# Reading the interface of a minibinder against HigA

The starting design is a 73-residue minibinder that lays its second helix across the target, with its third helix alongside. The target is a HigA-family addiction module antidote protein from Gammaproteobacteria.

Target sequence: MNRMHNPPHPGELIKETMETLNLSARALAKALDVAPSTVQRLISGKSDISPEMAIRLSIVIGSSEQVWMGMQDAYDLWQARQSIDVSKLRKLDFA

Starting design: SEEEEIKRIIENAKKFLREEIEKLKKKGKISESDEFFTYYVARWILKSFSRGYEGGEEELKEMLRKMIKEILQ

Here is the predicted structure of the unmutated complex.
Amino acid sequence: MNRMHNPPHPGELIKETMETLNLSARALAKALDVAPSTVQRLISGKSDISPEMAIRLSIVIGSSEQVWMGMQDAYDLWQARQSIDVSKLRKLDFA
Amino acid sequence: SEEEEIKRIIENAKKFLREEIEKLKKKGKISESDEFFTYYVARWILKSFSRGYEGGEEELKEMLRKMIKEILQ
């Protein structure tokens, strides 16, 4: 999962799950024991899935902590690769 | 064309995914909620592949297989 091409933000999966289950942001926030604004920021892609949130999501919605974190990592790696210049980077020589 | 090849690979991967899930259902090794999430995460993977992932069909299938294993653990 970590080597993905322009993957969607994992909040899109949360949003799709809410739509499928006919679940409001307020209802999901209550189930996750977080503020509704926390859910809104996740589904809009304005905040990342933290390890704590990955635990909550794996228990409340499903999948696993590893899948939630993997999607976030893949998204973050793609964003970082678009912005950094690696042409000057060389492997260290460990003697 | 390359676009037709990518579409064919994606359709083959979807068929592979359905077959793997049916095997797990026959063995009683996947719940309805895990099946639901497997398809949703698969959609996420396939969307990335359609945007320009440079791997082949076998790499895509292996990625789906690994994802299923991670969901079920």

Along binder helix 2, F36, F37, Y40 and V41 meet the target's helices and a nearby loop, while R43 and K47 pair with target glutamates. Binder W44, I45, S48 and R51 lie against the target's N-terminal loop. Helix 3 contributes M63, E70 and I71.

All structures here are computed, and each substitution's effect is judged from the predicted interface rather than measured. Each variant is made from the current lead, initially the starting design, and compared with it.

## W44I

Binder W44 rests against target M4, P7, P8, M71 and A74 and hydrogen-bonds to the P8 backbone. Can isoleucine take its place?

Result: The variant comes out behind in the prediction, with no reliable placement on the target. Isoleucine probably lacks the indole ring's reach, and its side chain cannot donate a hydrogen bond.

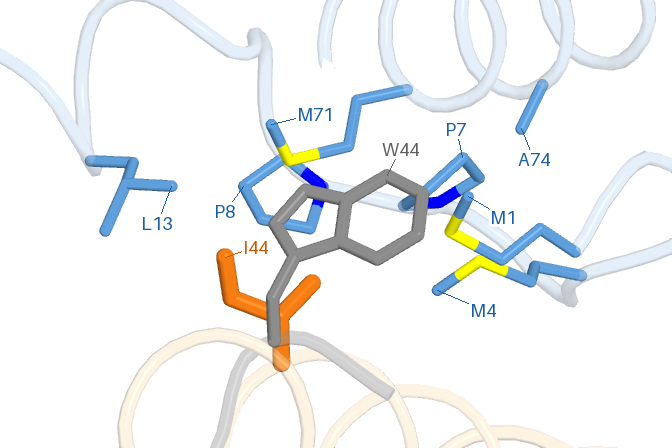
W44I near target M4, P7, P8 and M71, with the old side chain gray, the new one orange and target residues blue. Only one of the repeated predictions is pictured each time, with dashes for its possible hydrogen bonds; the description keeps to bonds found in a majority of the models.

## E70L

In helix 3, binder E70 hydrogen-bonds through its backbone to target S64. What does leucine do here?

Result: E70L comes out ahead in the prediction and becomes the current lead. The backbone bond remains, and leucine adds contact with target Q66 and V67. A nonpolar side chain likely covers this patch more comfortably than a charged one.

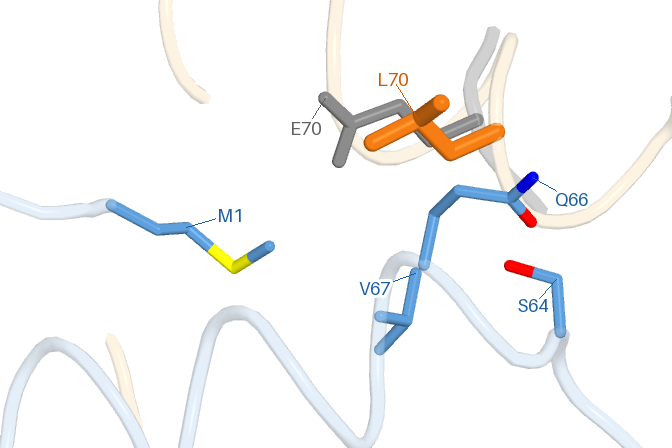
E70L beside target S64, Q66 and V67.

## I45E

Binder I45, in helix 2, leans on target M4. How does glutamate fare?

Result: In the prediction, it comes out behind. Glutamate touches target M1 and M4, and binder F37 gains contact with target L13, so the contacts alone do not explain the setback. Placing a charge among methionines may be costly.

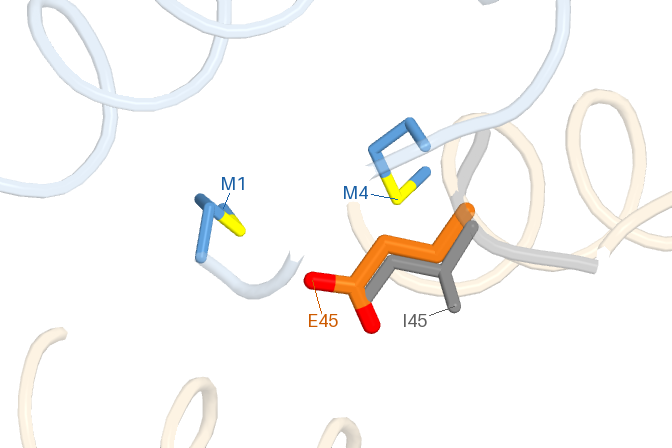
I45E beside target M1 and M4.

## W44L

Binder W44 spans the target's N-terminal loop and the helix bearing M71. Can leucine, branched differently from isoleucine, fill that space?

Result: Leucine comes out far behind in the prediction, and the complex is uncertain. As with isoleucine, the missing ring and hydrogen bond are the likely cause.

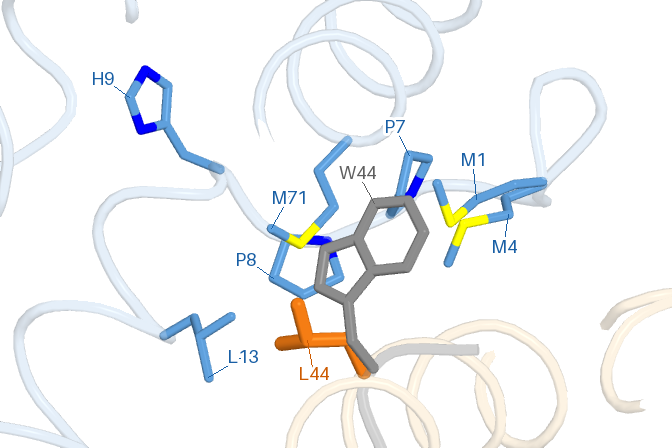
W44L among target M4, P7, P8 and M71.

## R51P

At the end of helix 2, binder R51 touches target N6, bonds to that residue's backbone, and uses its own backbone to bond to target H5. What follows from proline?

Result: This variant comes out behind in the prediction. Proline keeps the H5 bond but loses N6, and binder S48 loses its own bond to H5. The hold on the target loop probably loosens.

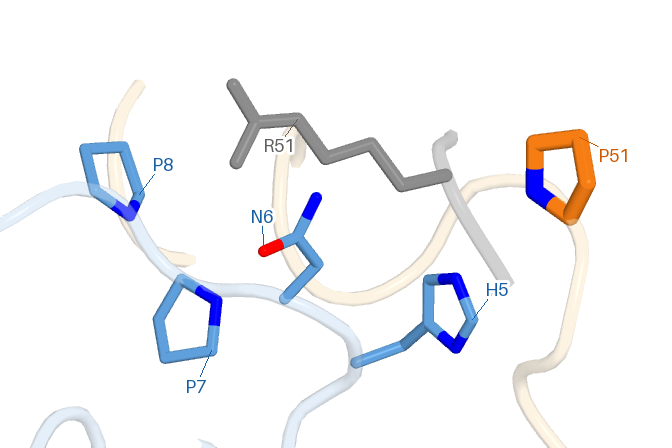
R51P along target H5, N6, P7 and P8.

## S48R

Binder S48, in helix 2, sits against target P7 and hydrogen-bonds to the backbone of target H5. Does arginine suit the site?

Result: The prediction puts S48R far behind, with no dependable docking arrangement. Arginine may be too large for a position so close to the target's backbone.

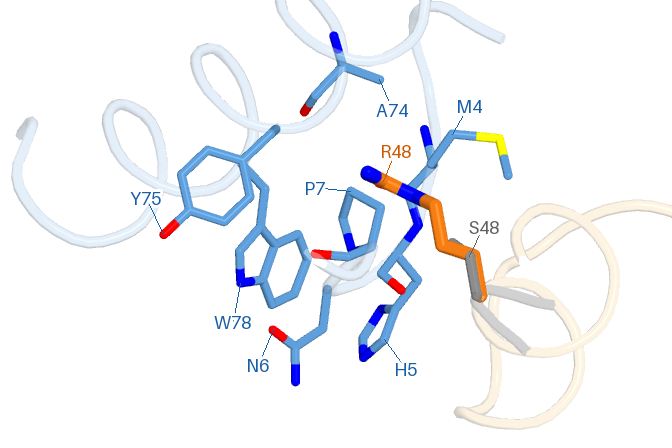
S48R laid onto the earlier design's pose, near target H5, P7, Y75 and W78.

## R43V

Binder R43, in helix 2, forms a salt bridge with target E16. What happens with valine?

Result: Valine comes out far behind in the prediction, and the binder's position is unresolved. A short, neutral side chain cannot make the salt bridge, and valine's low helix preference may add to the cost.

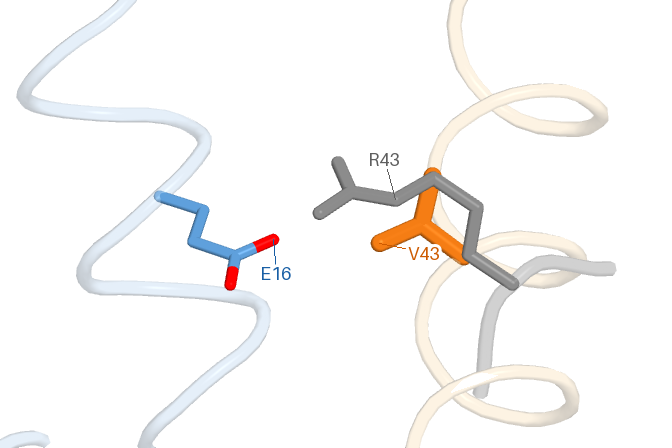
R43V opposite target E16.

## S48N

The serine at binder position 48 meets target H5 and P7. Can asparagine, also polar, serve there?

Result: S48N comes out far behind in the prediction and cannot be placed with confidence. Together with arginine, this suggests that serine's small size and bonding geometry matter more than polarity alone.

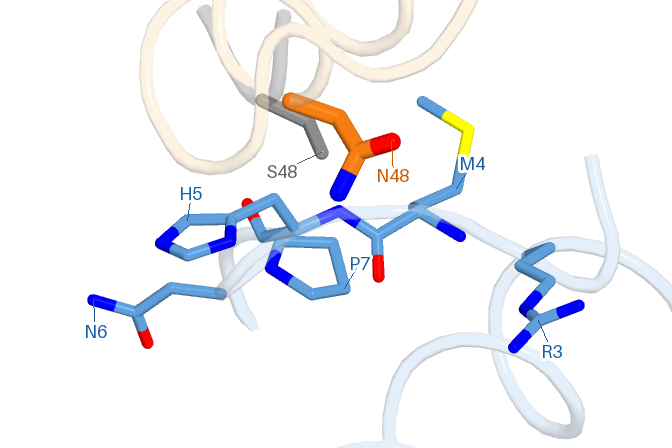
S48N laid onto the earlier design's pose, near target M4, H5 and P7.

## G52Q

Binder G52, in the loop after helix 2, only grazes target H5. What does adding a glutamine side chain do?

Result: The variant lands far behind in the prediction, with no trustworthy interface. So faint a contact explains little, but glycine may permit a turn that glutamine strains.

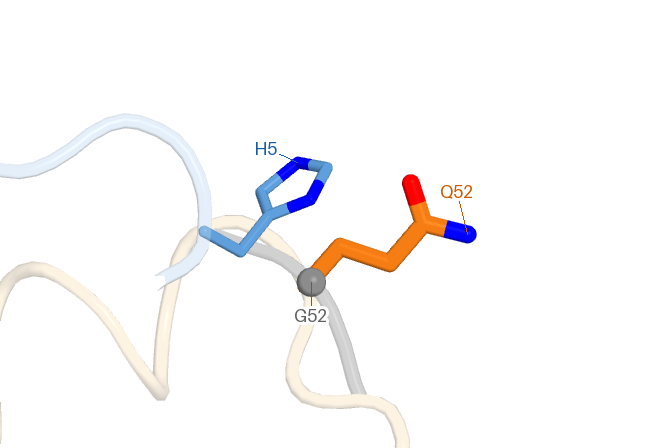
G52Q beside target H5.

## I45R

Binder I45 offers target M4 a nonpolar surface. How does positively charged arginine compare?

Result: Arginine comes out behind in the prediction, and its contacts are uncertain. Since both charges trail isoleucine, the position probably prefers a hydrophobic side chain.

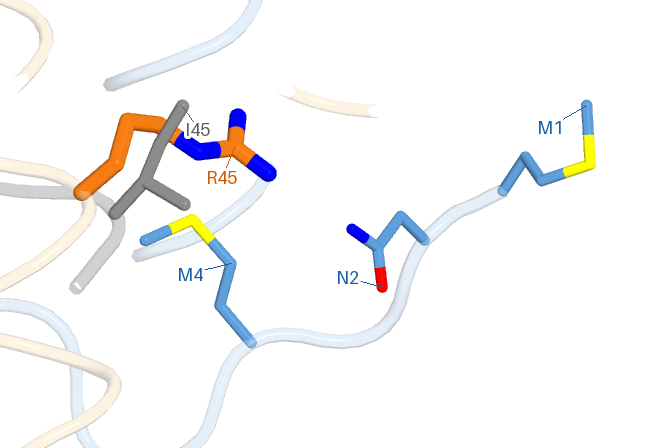
I45R near target M1, N2 and M4.

## W44A

The ring of binder W44 contacts target prolines P7 and P8 and methionines M4 and M71. What if it is trimmed to alanine?

Result: In the prediction, W44A comes out far behind, without a clear binding arrangement. All three smaller replacements trail tryptophan, consistent with its ring acting as an anchor.

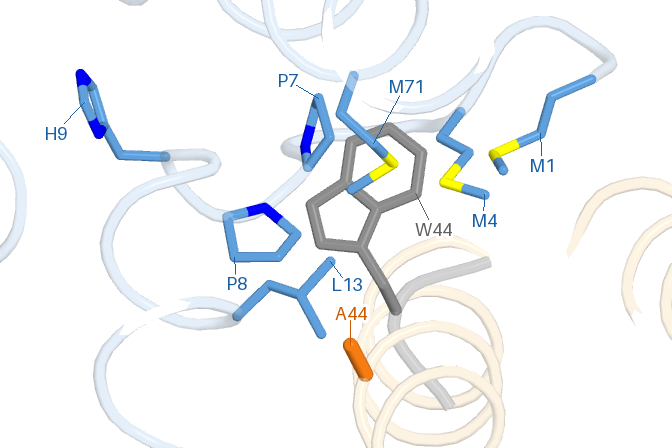
W44A among target M4, P7, P8 and M71.

## F37M

In the current lead, F37 of helix 2 touches target T17, I61, G62 and S63. How does methionine fare in place of the ring?

Result: F37M comes out far ahead in the prediction and joins E70L in the current lead. Methionine keeps target I61, G62 and S63, gives up T17 and reaches W68. Its flexible, nonpolar chain probably fits this recess better than a rigid ring.

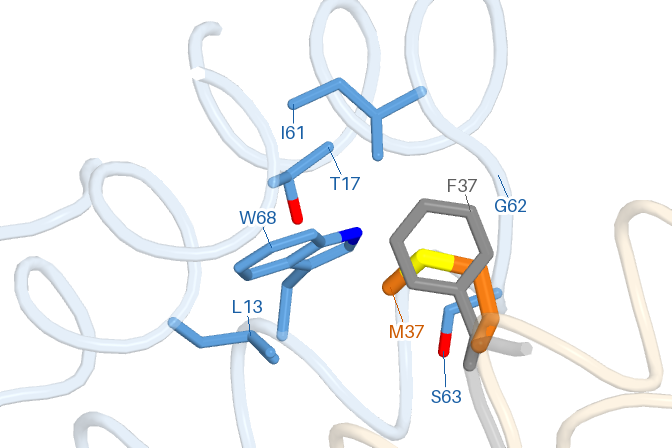
F37M among target T17, I61, G62, S63 and W68.

## Y40Q

Binder Y40, in helix 2, lies against target L13 and T20 and hydrogen-bonds to T20. What does glutamine change?

Result: Glutamine comes out far ahead in the prediction and is carried forward. It hydrogen-bonds to target T17. Binder F36 also gains target T17 and L21, and binder W44 gains target L13, suggesting that the slimmer side chain lets the helix settle closer.

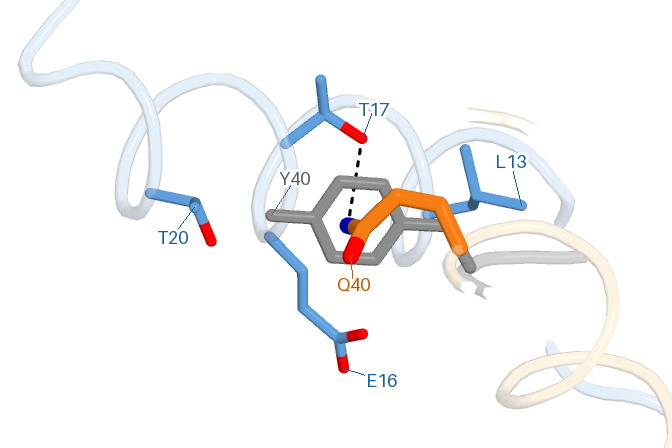
Y40Q facing target L13, E16, T17 and T20.

## Q40H

Binder Q40 now hydrogen-bonds to target T17. Can histidine, another hydrogen-bonding residue, do that job?

Result: The prediction places Q40H behind the current lead. Histidine touches target E16 and T20 and, like tyrosine, bonds to T20. A flexible amide reaching T17 appears to suit this site better than either ring.

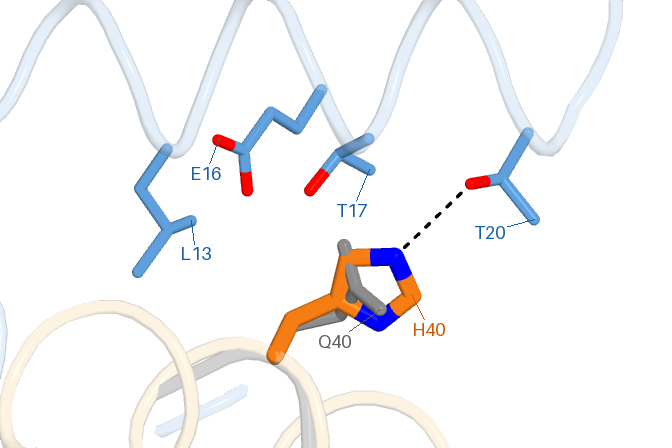
Q40H facing target E16, T17 and T20.

## K47H

In the current lead, K47 of helix 2 rests on target P8 and forms a salt bridge with target E16. How does histidine compare?

Result: K47H comes out behind in the prediction. The P8 contact survives but the salt bridge disappears, probably because histidine is shorter and mostly uncharged at neutral pH.

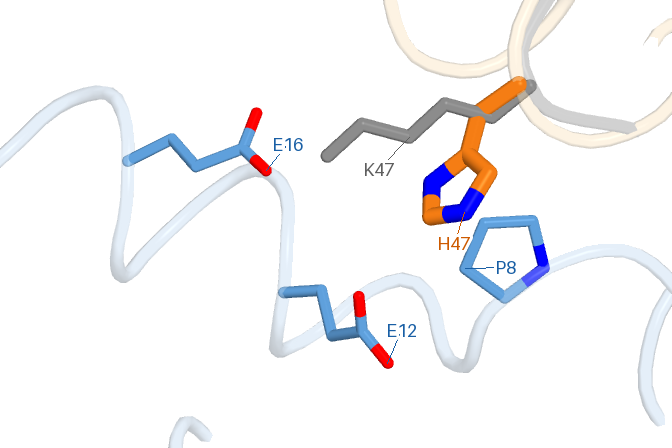
K47H near target P8, E12 and E16.

## G55S

Binder G55, in the loop between helices 2 and 3, has no consistent target contact. What does serine do there?

Result: The variant comes out about level in the prediction and is not carried forward. Serine also finds no lasting partner, and binder V41 loses contact with target L13 at no evident cost. This loop position probably contributes little to the interface.

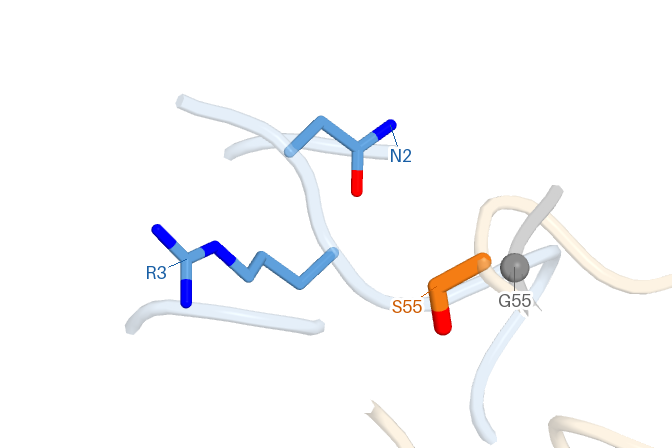
G55S with target N2 and R3.

## E70L, F37M and Y40Q together

The best design overall carries these three substitutions. It comes out far ahead of the starting design in the prediction, with a confidently modelled interface.

Final design: SEEEEIKRIIENAKKFLREEIEKLKKKGKISESDEFMTYQVARWILKSFSRGYEGGEEELKEMLRKMIKLILQ

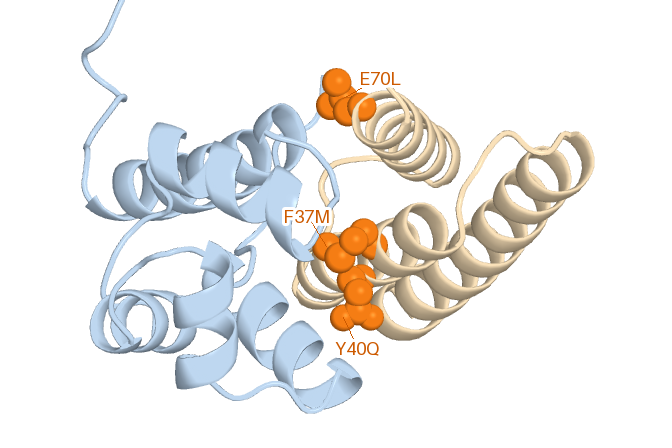
The whole final complex, with the target pale blue, the binder pale orange and the side chains changed by F37M, Y40Q and E70L as orange spheres.

## What this target wants from a binder

The predictions favor an interface carried by binder helix 2. Against the target's N-terminal loop, they favor tryptophan at 44, hydrophobic isoleucine at 45, a small serine at 48 and arginine at 51. Long, positive side chains at 43 and 47 complement target E16.

Elsewhere, they favor flexible methionine at 37 to reach target W68, glutamine at 40 to bond with target T17, and leucine at 70 in helix 3 to cover target Q66 and V67.

They argue against the rings tried at binder positions 37 and 40, smaller residues at 44, charge at 45, added bulk at 48 and proline at 51. They also discourage removing the positive charge at 43 or 47, or exchanging the loop glycine at 52 for glutamine.